# Side-chain swaps in a nanobody against spastin

The target, from the microtubule-severing protein spastin: MGSMEAERVRVFHKQAFEYISIALRIDEDEKAGQKEQAVEWYKKGIEELEKGIAVIVTGQGEQCERARRLQAKMMTNLVMAKDRLQLLE

The starting binder, a 118-residue nanobody: EVQLVESGGGLVQPGGSLRLSCTASGMLDNIISMGWYRQAPGNQRELAATIFRGGTTHYADSVKGRFTISRDKNTVYLQMNSLKPEDTAVYYCHLLKKDPVNDFARYWGQGTQVTVSS

Here is the predicted structure of the unmutated complex.
Amino acid sequence: MGSMEAERVRVFHKQAFEYISIALRIDEDEKAGQKEQAVEWYKKGIEELEKGIAVIVTGQGEQCERARRLQAKMMTNLVMAKDRLQLLE
Amino acid sequence: EVQLVESGGGLVQPGGSLRLSCTASGMLDNIISMGWYRQAPGNQRELAATIFRGGTTHYADSVKGRFTISRDKNTVYLQMNSLKPEDTAVYYCHLLKKDPVNDFARYWGQGTQVTVSS
């Protein structure tokens, strides 16, 4: 019965992973003027991670359990992304 | 399955130097970066220096100009010069790689103590 909340978590995770992957790629390339772009993408990814973590998933069943495990993964990704953002700022 | 083995910590006087090393072994495909975190007593662990697979480096403001990270194959080094008492911490080697199941896999060394004291 919490399948709508579980779907919201998956959407936030997908968006966050895309944004953070873009940030890491730009950050690795070290091209002139791209540091600010990497910062912006890290911030966008962090925002999506925080939104996904904030979803309340209280339902029972496989989809809800998977969503809660996904939230735990998003928490570790959040710590990593914030650490890297701090180095750039 | 990645193992990180650190060495090079110790006791040094202010103004001194130390060189840390960390050798990675195991499944080393898809590495994004290696680096060093440090944790002083009572503080949260902080990322001090990182080196991407392609060689790009970043440093915390507190160590810029004094610390240099470098890499030779699967071994990463941290040259620490002009050491200050505030650099006293446990230093942890860190490895970040892509993982199709977990987005990112993160690995940590056992930690090596650096103490800067007169």
């Amino acid at each position: 019965m919490g399948s709508m909340e579980a779907e919201r978590v998956r959407v936030f995770h997908k968006q966050a992973f895309e944004y953070i992957s873009i940030a890491l790629r730009i950050d690795e390339d070290e091209k002139a003027g791209q540091k600010e772009q990497a910062v912006e993408w890290y911030k966008k990814g962090i925002e999506e991670l925080e939104k996904g973590i904030a979803v309340i998933v209280t339902g029972q069943g496989e989809q809800c359990e998977r969503a809660r495990r996904l939230q735990a993964k998003m928490m570790t990704n959040l710590v990593m992304a914030k650490d890297r953002l701090q180095l750039l700022e | 399955e990645v193992q990180l083995v650190e060495s090079g910590g110790g006791l040094v006087q202010p103004g001194g130097s130390l060189r840390l090393s960390c050798t990675a072994s195991g499944m080393l495909d898809n590495i994004i970066s290696m680096g060093w975190y440090r944790q002083a007593p009572g503080n949260q662990r902080e990322l001090a220096a990182t080196i991407f697979r392609g060689g790009t480096t970043h440093y915390a403001d507190s160590v810029k100009g004094r610390f240099t990270i470098s890499r030779d194959k699967n071994t990463v080094y941290l040259q620490m010069n002009s050491l200050k008492p505030e650099d006293t911490a446990v230093y942890y080697c860190h490895l970040l790689k892509k993982d199709p199941v977990n987005d990112f896999a993160r690995y940590w060394g056992q930690g090596t103590q650096v103490t800067v004291s007169s």

The site is mostly helical. On the target, Phe17, Ile20, Leu24, Met80, Leu87 and Leu88 offer nonpolar surface, Asp27, Glu28, Glu30 and Asp83 carry negative charge, and Lys73 and Arg84 carry positive charge. The nanobody meets them with its three binding loops, CDR1 to CDR3, and part of its framework. Numbering runs sequentially along each chain, without an antibody scheme.

All structures and effects here are computed predictions for the interface, not measurements. Each mutant is built on and compared with the working design, initially the starting binder.

## Aspartate 103 to isoleucine

What happens when aspartate 103, in CDR3, becomes isoleucine? Predicted binding is sharply reduced, and the model cannot place the nanobody reliably. The aspartate forms a salt bridge with the target's Lys73 and hydrogen bonds with its His13 and Asn77. A hydrocarbon side chain can do neither, which probably explains the loss.

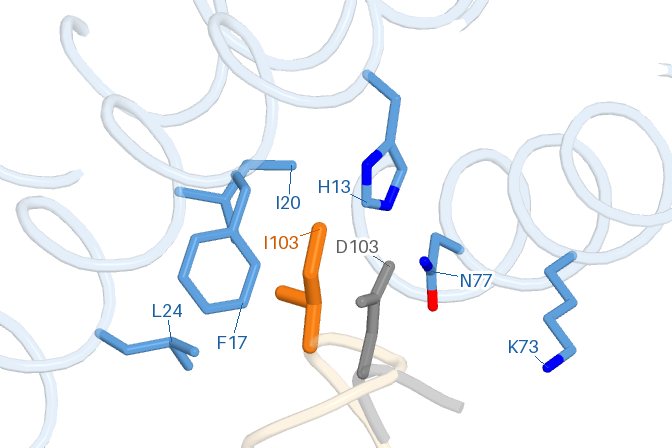
Aspartate 103 to isoleucine, with the old side chain gray, the new one orange, and target His13, Phe17, Ile20, Leu24, Lys73 and Asn77 blue. Only one of the repeated predictions is pictured each time, with dashes for its possible hydrogen bonds; only those that persist from model to model count as bonds in the text.

## Arginine 53 to lysine

Does swapping arginine 53 to lysine in CDR2 matter? Predicted binding is essentially unchanged. Both side chains are positive and only graze the target's Glu28, so little seems to be at stake.

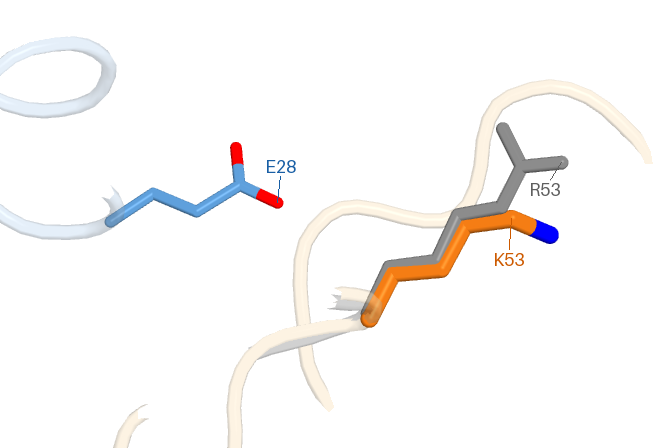
Arginine 53 to lysine, beside target Glu28.

## Phenylalanine 104 to leucine

How does phenylalanine 104 to leucine fare in CDR3? By the model, this mutant is far less likely to bind, and its placement is uncertain. The ring lies against the target's Phe17, Ile20, Leu24, Asn77 and Met80. Leucine is also hydrophobic, but presumably too small and differently shaped to cover that patch.

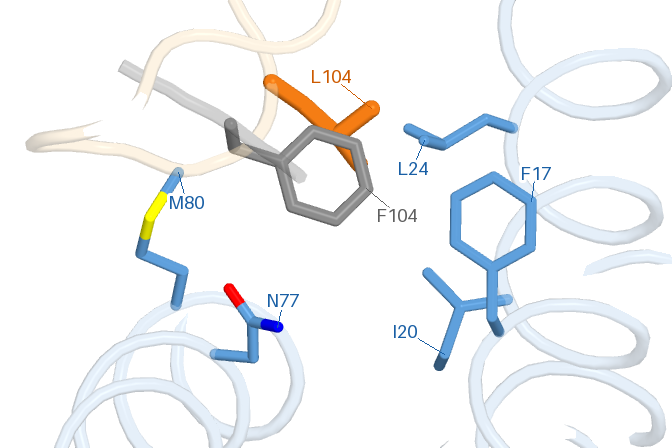
Phenylalanine 104 to leucine, with target Phe17, Ile20, Leu24, Asn77 and Met80.

## Asparagine 102 to aspartate

What does asparagine 102 to aspartate do to the same loop? It leaves predicted binding about where it was. Asparagine brushes the target's Lys73 and Asn77, and aspartate brushes only Lys73. Opposite charges attract, but no salt bridge forms here.

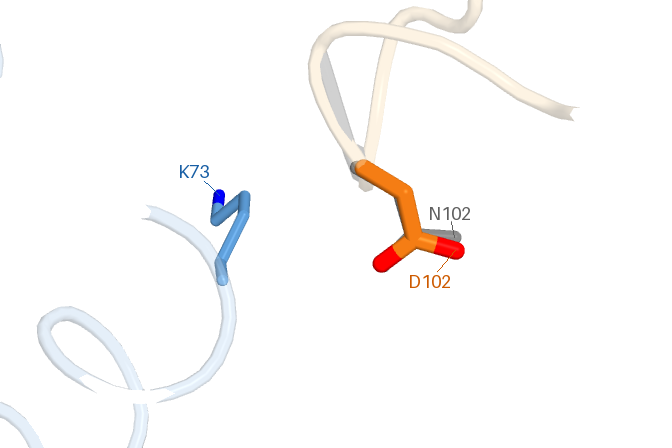
Asparagine 102 to aspartate, near target Lys73.

## Glycine 54 to isoleucine

What follows from glycine 54 to isoleucine in CDR2? Predicted binding holds steady. Glycine's backbone hydrogen bond to the target's Glu28 gives way to packing against that residue. Elsewhere, binder Arg106 gains contact with target Met80, while binder Phe52 loses target Leu24. These shifts may cancel.

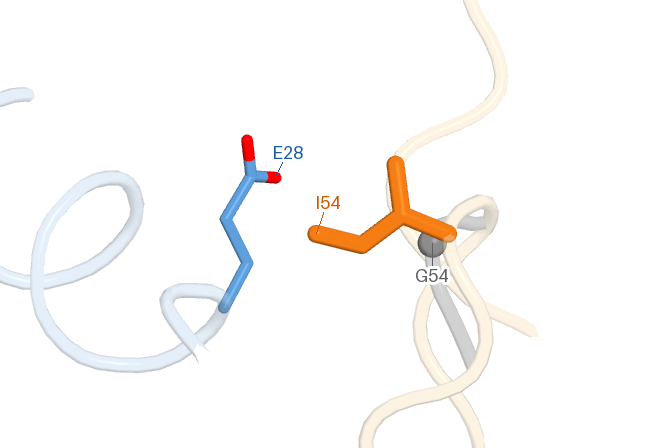
Glycine 54 to isoleucine, beside target Glu28.

## Leucine 96 to threonine, aspartate 103 to glycine

Now take two CDR3 swaps, leucine 96 to threonine and aspartate 103 to glycine: what results? Predicted binding falls steeply, with no dependable arrangement of the complex. Threonine offers less nonpolar surface where leucine meets the target's Met80, and glycine removes the carboxylate that engages its His13, Lys73 and Asn77. Either change could contribute.

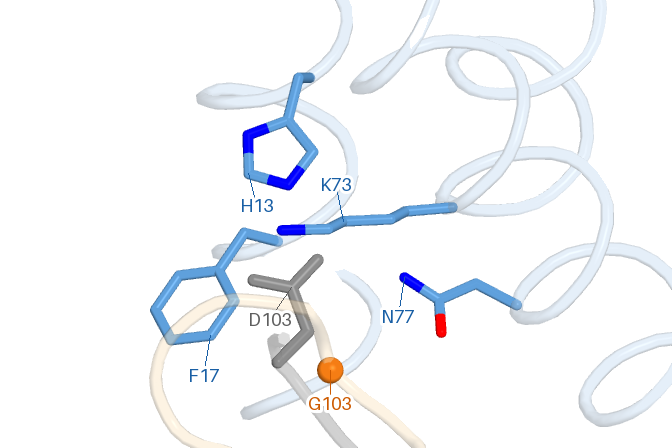
Aspartate 103 to glycine, with target His13, Phe17, Lys73 and Asn77.

## Leucine 96 to isoleucine, aspartate 103 to glutamate

And leucine 96 to isoleucine with aspartate 103 to glutamate? This mutant is much less likely to bind, by the model, which again finds no convincing placement. Both swaps preserve chemistry but alter shape. Glutamate may reach too far for the target's His13, Lys73 and Asn77, or isoleucine may fit poorly against its Met80; the pair cannot tell us which.

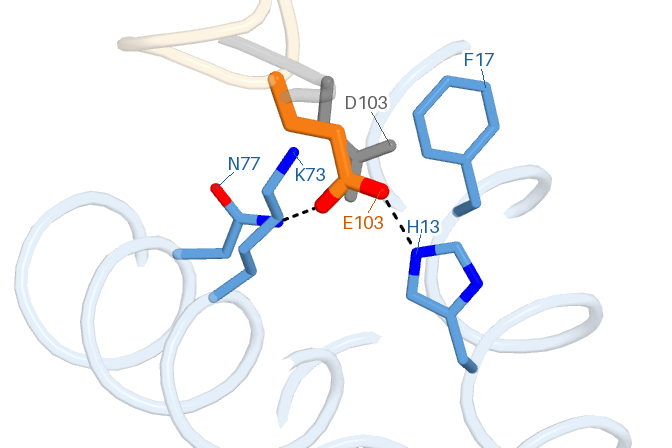
Aspartate 103 to glutamate, with target His13, Phe17, Lys73 and Asn77.

## Isoleucine 32 to glutamine

What about isoleucine 32 to glutamine, in CDR1? Predicted binding is greatly reduced, and the nanobody's position becomes uncertain. Isoleucine rests against the target's Leu24, and a polar amide is probably a poor partner for that hydrocarbon surface.

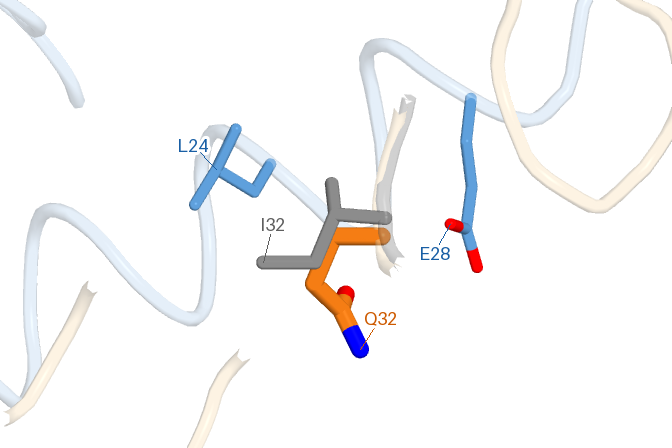
Isoleucine 32 to glutamine, with target Leu24 and Glu28.

## Histidine 58 to arginine

How does the interface respond to histidine 58 to arginine in CDR2? Predicted binding is greatly improved, and this mutant becomes the working design. Histidine hydrogen-bonds to the target's Asp27 and lies against its Leu87 and Leu88. Arginine keeps both leucine contacts, forms a salt bridge with Asp27 and hydrogen-bonds to its backbone. A long side chain with a positive tip appears to suit an acid flanked by nonpolar surface.

CDR3 contacts shift too. Binder Leu96 gains target Leu24, and binder Lys98 and Asn102 gain target Phe17, while binder Val101, Asp103 and Phe104 lose contacts with target Lys73, Phe17 and Asn77, respectively.

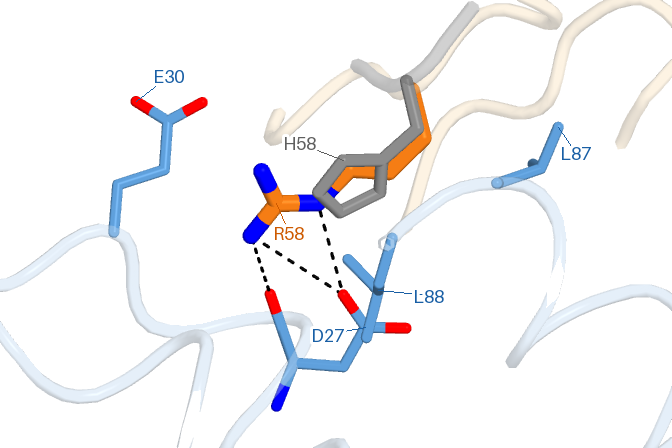
Histidine 58 to arginine, with target Asp27, Glu30, Leu87 and Leu88.

## Threonine 56 to arginine, lysine 98 to threonine

What comes of pairing threonine 56 to arginine in CDR2 with lysine 98 to threonine in CDR3? Predicted binding is about the same. Arg56 gains a salt bridge with the target's Glu30 but gives up a hydrogen bond to its Glu28 backbone, perhaps an even trade. Binder Thr98 still touches target Phe17.

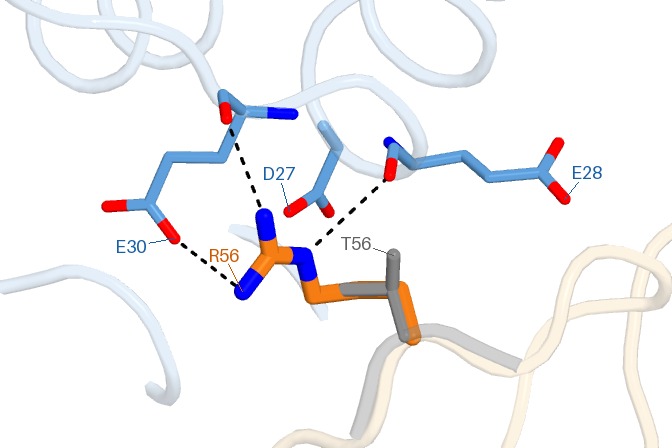
Threonine 56 to arginine, with target Asp27, Glu28 and Glu30.

## Glycine 54 to serine

Does glycine 54 to serine change anything? Predicted binding hardly moves. Serine retains the backbone hydrogen bond to the target's Glu28 and adds side-chain hydrogen bonding and packing. The contacts alone do not explain why this brings no gain.

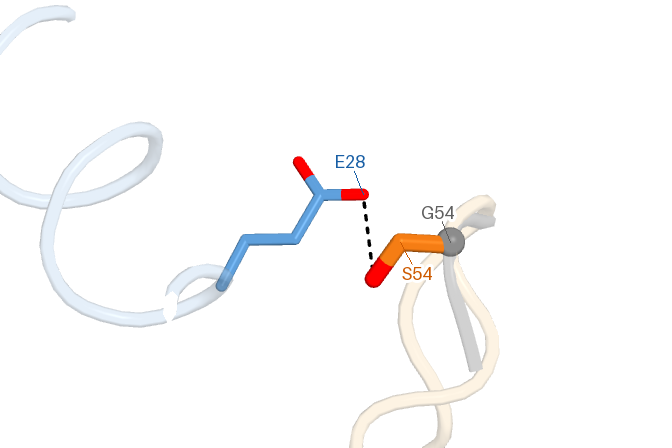
Glycine 54 to serine, beside target Glu28.

## Isoleucine 32 to tyrosine, arginine 58 to leucine

Where do isoleucine 32 to tyrosine and arginine 58 to leucine take us? The model makes this mutant far less likely to bind. Tyr32 still meets the target's Leu24, and Leu58 its Leu87 and Leu88, but position 58 no longer bonds to target Asp27. Neighboring contacts rearrange, including a new salt bridge from binder Arg53 to target Glu28. Losing the Asp27 pairing is a plausible cause, though tyrosine's bulk may also matter.

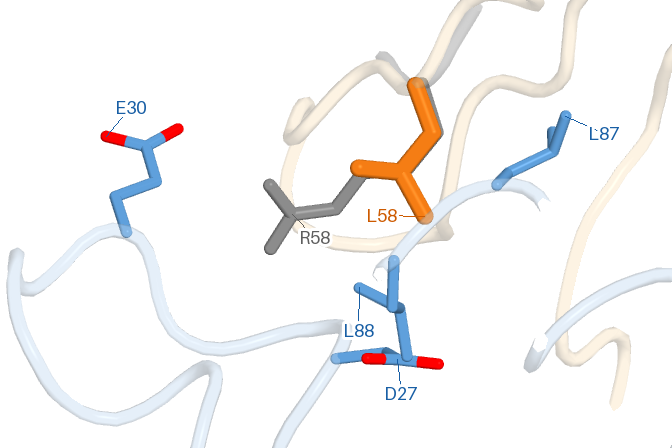
Arginine 58 to leucine, with target Asp27, Glu30, Leu87 and Leu88.

## Arginine 53 to lysine, with Arg58 present

How does arginine 53 to lysine behave now that the binder carries Arg58? Once more, predicted binding is unchanged. Either side chain makes only glancing contact with the target's Glu28.

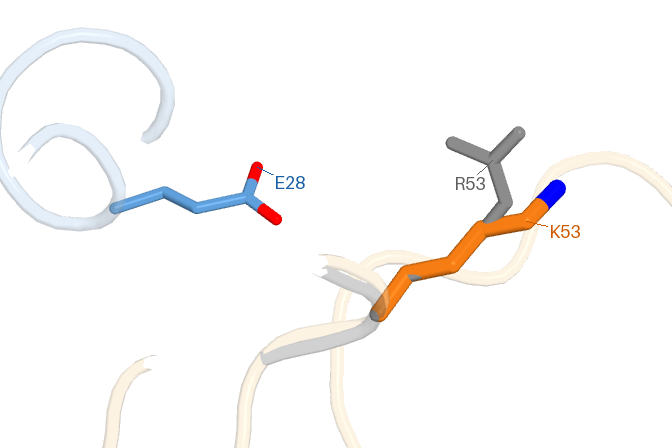
Arginine 53 to lysine, next to target Glu28.

## Aspartate 99 to threonine, arginine 106 to glutamine

What do aspartate 99 to threonine and arginine 106 to glutamine do together in CDR3? Predicted binding is improved, and both swaps enter the working design. Position 99 has no lasting target contact before or after. Gln106, like arginine, hydrogen-bonds to the target's Thr76 backbone and lies against its Met80. Binder Phe104 regains target Asn77, while binder Arg58 loses target Leu87. These contacts do not clearly explain the gain, and neither swap can be credited alone.

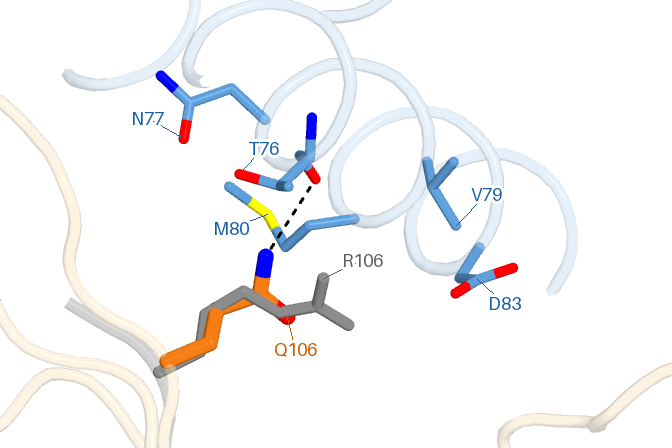
Arginine 106 to glutamine, with target Thr76, Asn77, Val79, Met80 and Asp83.

## Lysine 98 to leucine

What is the effect of lysine 98 to leucine? Predicted binding stays level. Leucine keeps the contact with the target's Phe17 but loses a hydrogen bond lysine now makes to its Ser21, and binder Phe104 slips away from target Asn77. Lysine's charged tip seems dispensable.

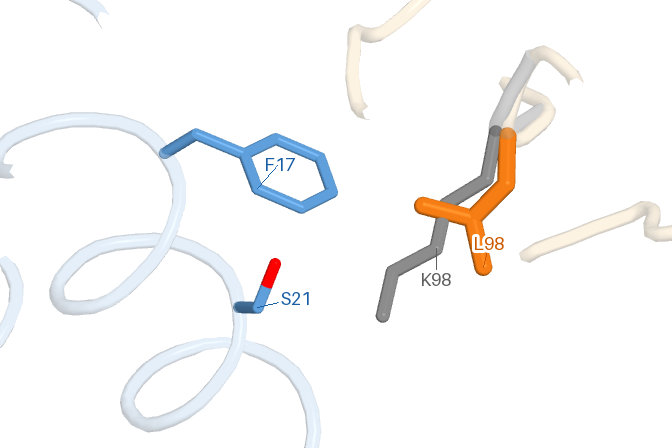
Lysine 98 to leucine, with target Phe17 and Ser21.

## Arginine 58 to aspartate, leucine 96 to tyrosine

How about arginine 58 to aspartate with leucine 96 to tyrosine? Predicted binding is heavily reduced. Asp58 forms salt bridges with the target's Lys35 and Arg84, but sits close to the like charge of its Asp27. Tyr96 keeps target Met80 and loses Leu24, while binder Ser33, Tyr37 and Gly54 also lose contacts. Repulsion and disturbed packing could both outweigh the new bridges.

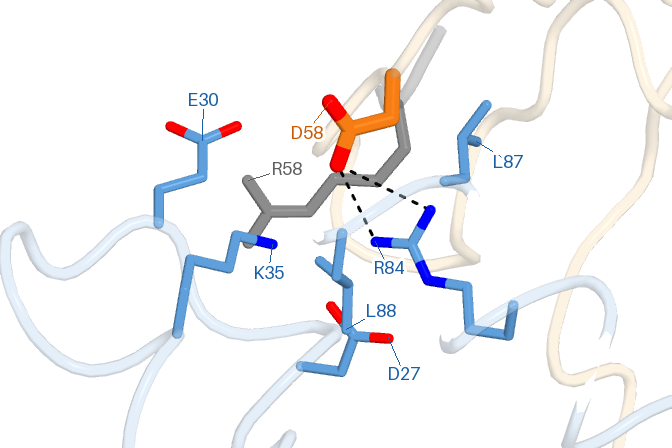
Arginine 58 to aspartate, with target Asp27, Glu30, Lys35, Arg84, Leu87 and Leu88.

## Serine 33 to glycine

What happens with serine 33 to glycine in CDR1? There is no real change in predicted binding. Serine's hydrogen bond to the target's Arg84 disappears, but binder Thr50 supplies one and binder Leu47 gains contact with the same arginine, which may compensate.

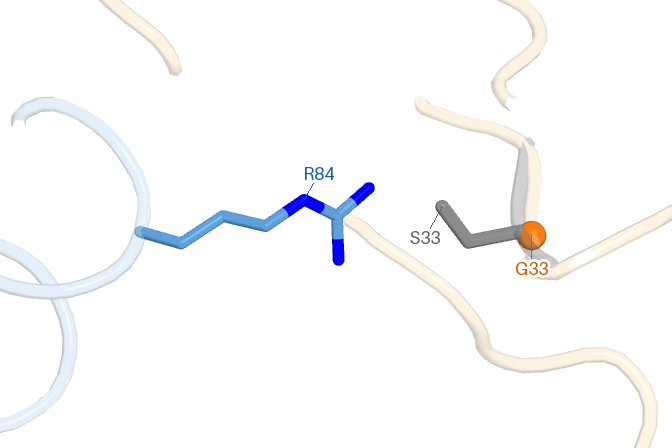
Serine 33 to glycine, beside target Arg84.

## Serine 33 to leucine, asparagine 102 to serine

And serine 33 to leucine with asparagine 102 to serine? By the model, the mutant is about as likely to bind. Leu33 rests against the target's Arg84, and binder Thr50 again takes over the hydrogen bond, although binder Arg58 comes near Arg84's like charge. Binder Ser102 preserves contact with target Phe17.

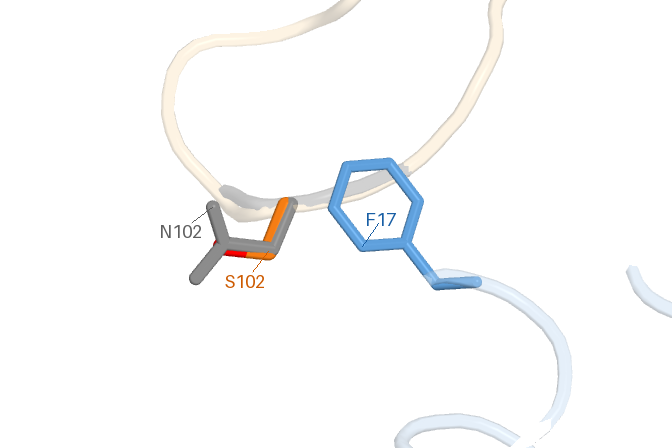
Asparagine 102 to serine, beside target Phe17.

## The resulting design

The best design overall carries histidine 58 to arginine, aspartate 99 to threonine and arginine 106 to glutamine. Its predicted binding is far better than the starting binder's, with a confidently modelled interface.

Its sequence: EVQLVESGGGLVQPGGSLRLSCTASGMLDNIISMGWYRQAPGNQRELAATIFRGGTTRYADSVKGRFTISRDKNTVYLQMNSLKPEDTAVYYCHLLKKTPVNDFAQYWGQGTQVTVSS

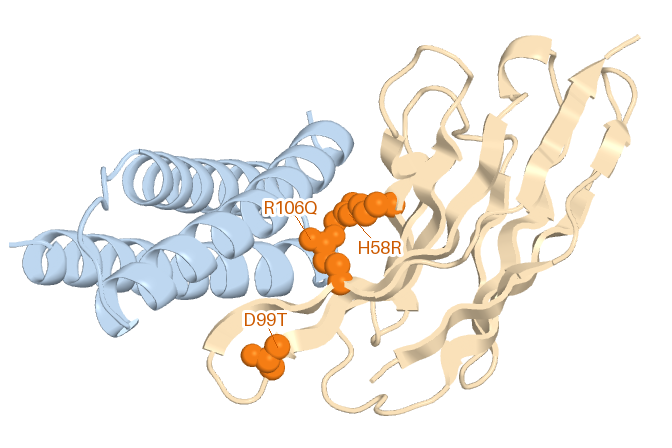
The whole final complex, with the target pale blue, the binder pale orange, and side chains that differ from the start as orange spheres.

## What spastin wants from a binder

The predictions favor an aromatic ring at binder position 104 over the target's Phe17, Ile20, Leu24 and Met80, and a nonpolar isoleucine at 32 against its Leu24. They favor aspartate at 103 for the target's His13, Lys73 and Asn77, and arginine at 58 for its Asp27 and Leu88. Leucine at 96 is the cautious choice, although it was never changed alone, and Thr99 and Gln106 are favored as a pair.

Binder positions 33, 53, 54, 56, 98 and 102 tolerate the swaps tried, without predicted gain. The predictions argue against shrinking Phe104 to leucine, putting glutamine at 32, removing the carboxylate at 103 and, with less certainty, giving up the positive charge at 58. Extra hydrogen bonds or salt bridges do not by themselves ensure better predicted binding; charge and shape appear to matter most at these few anchoring positions.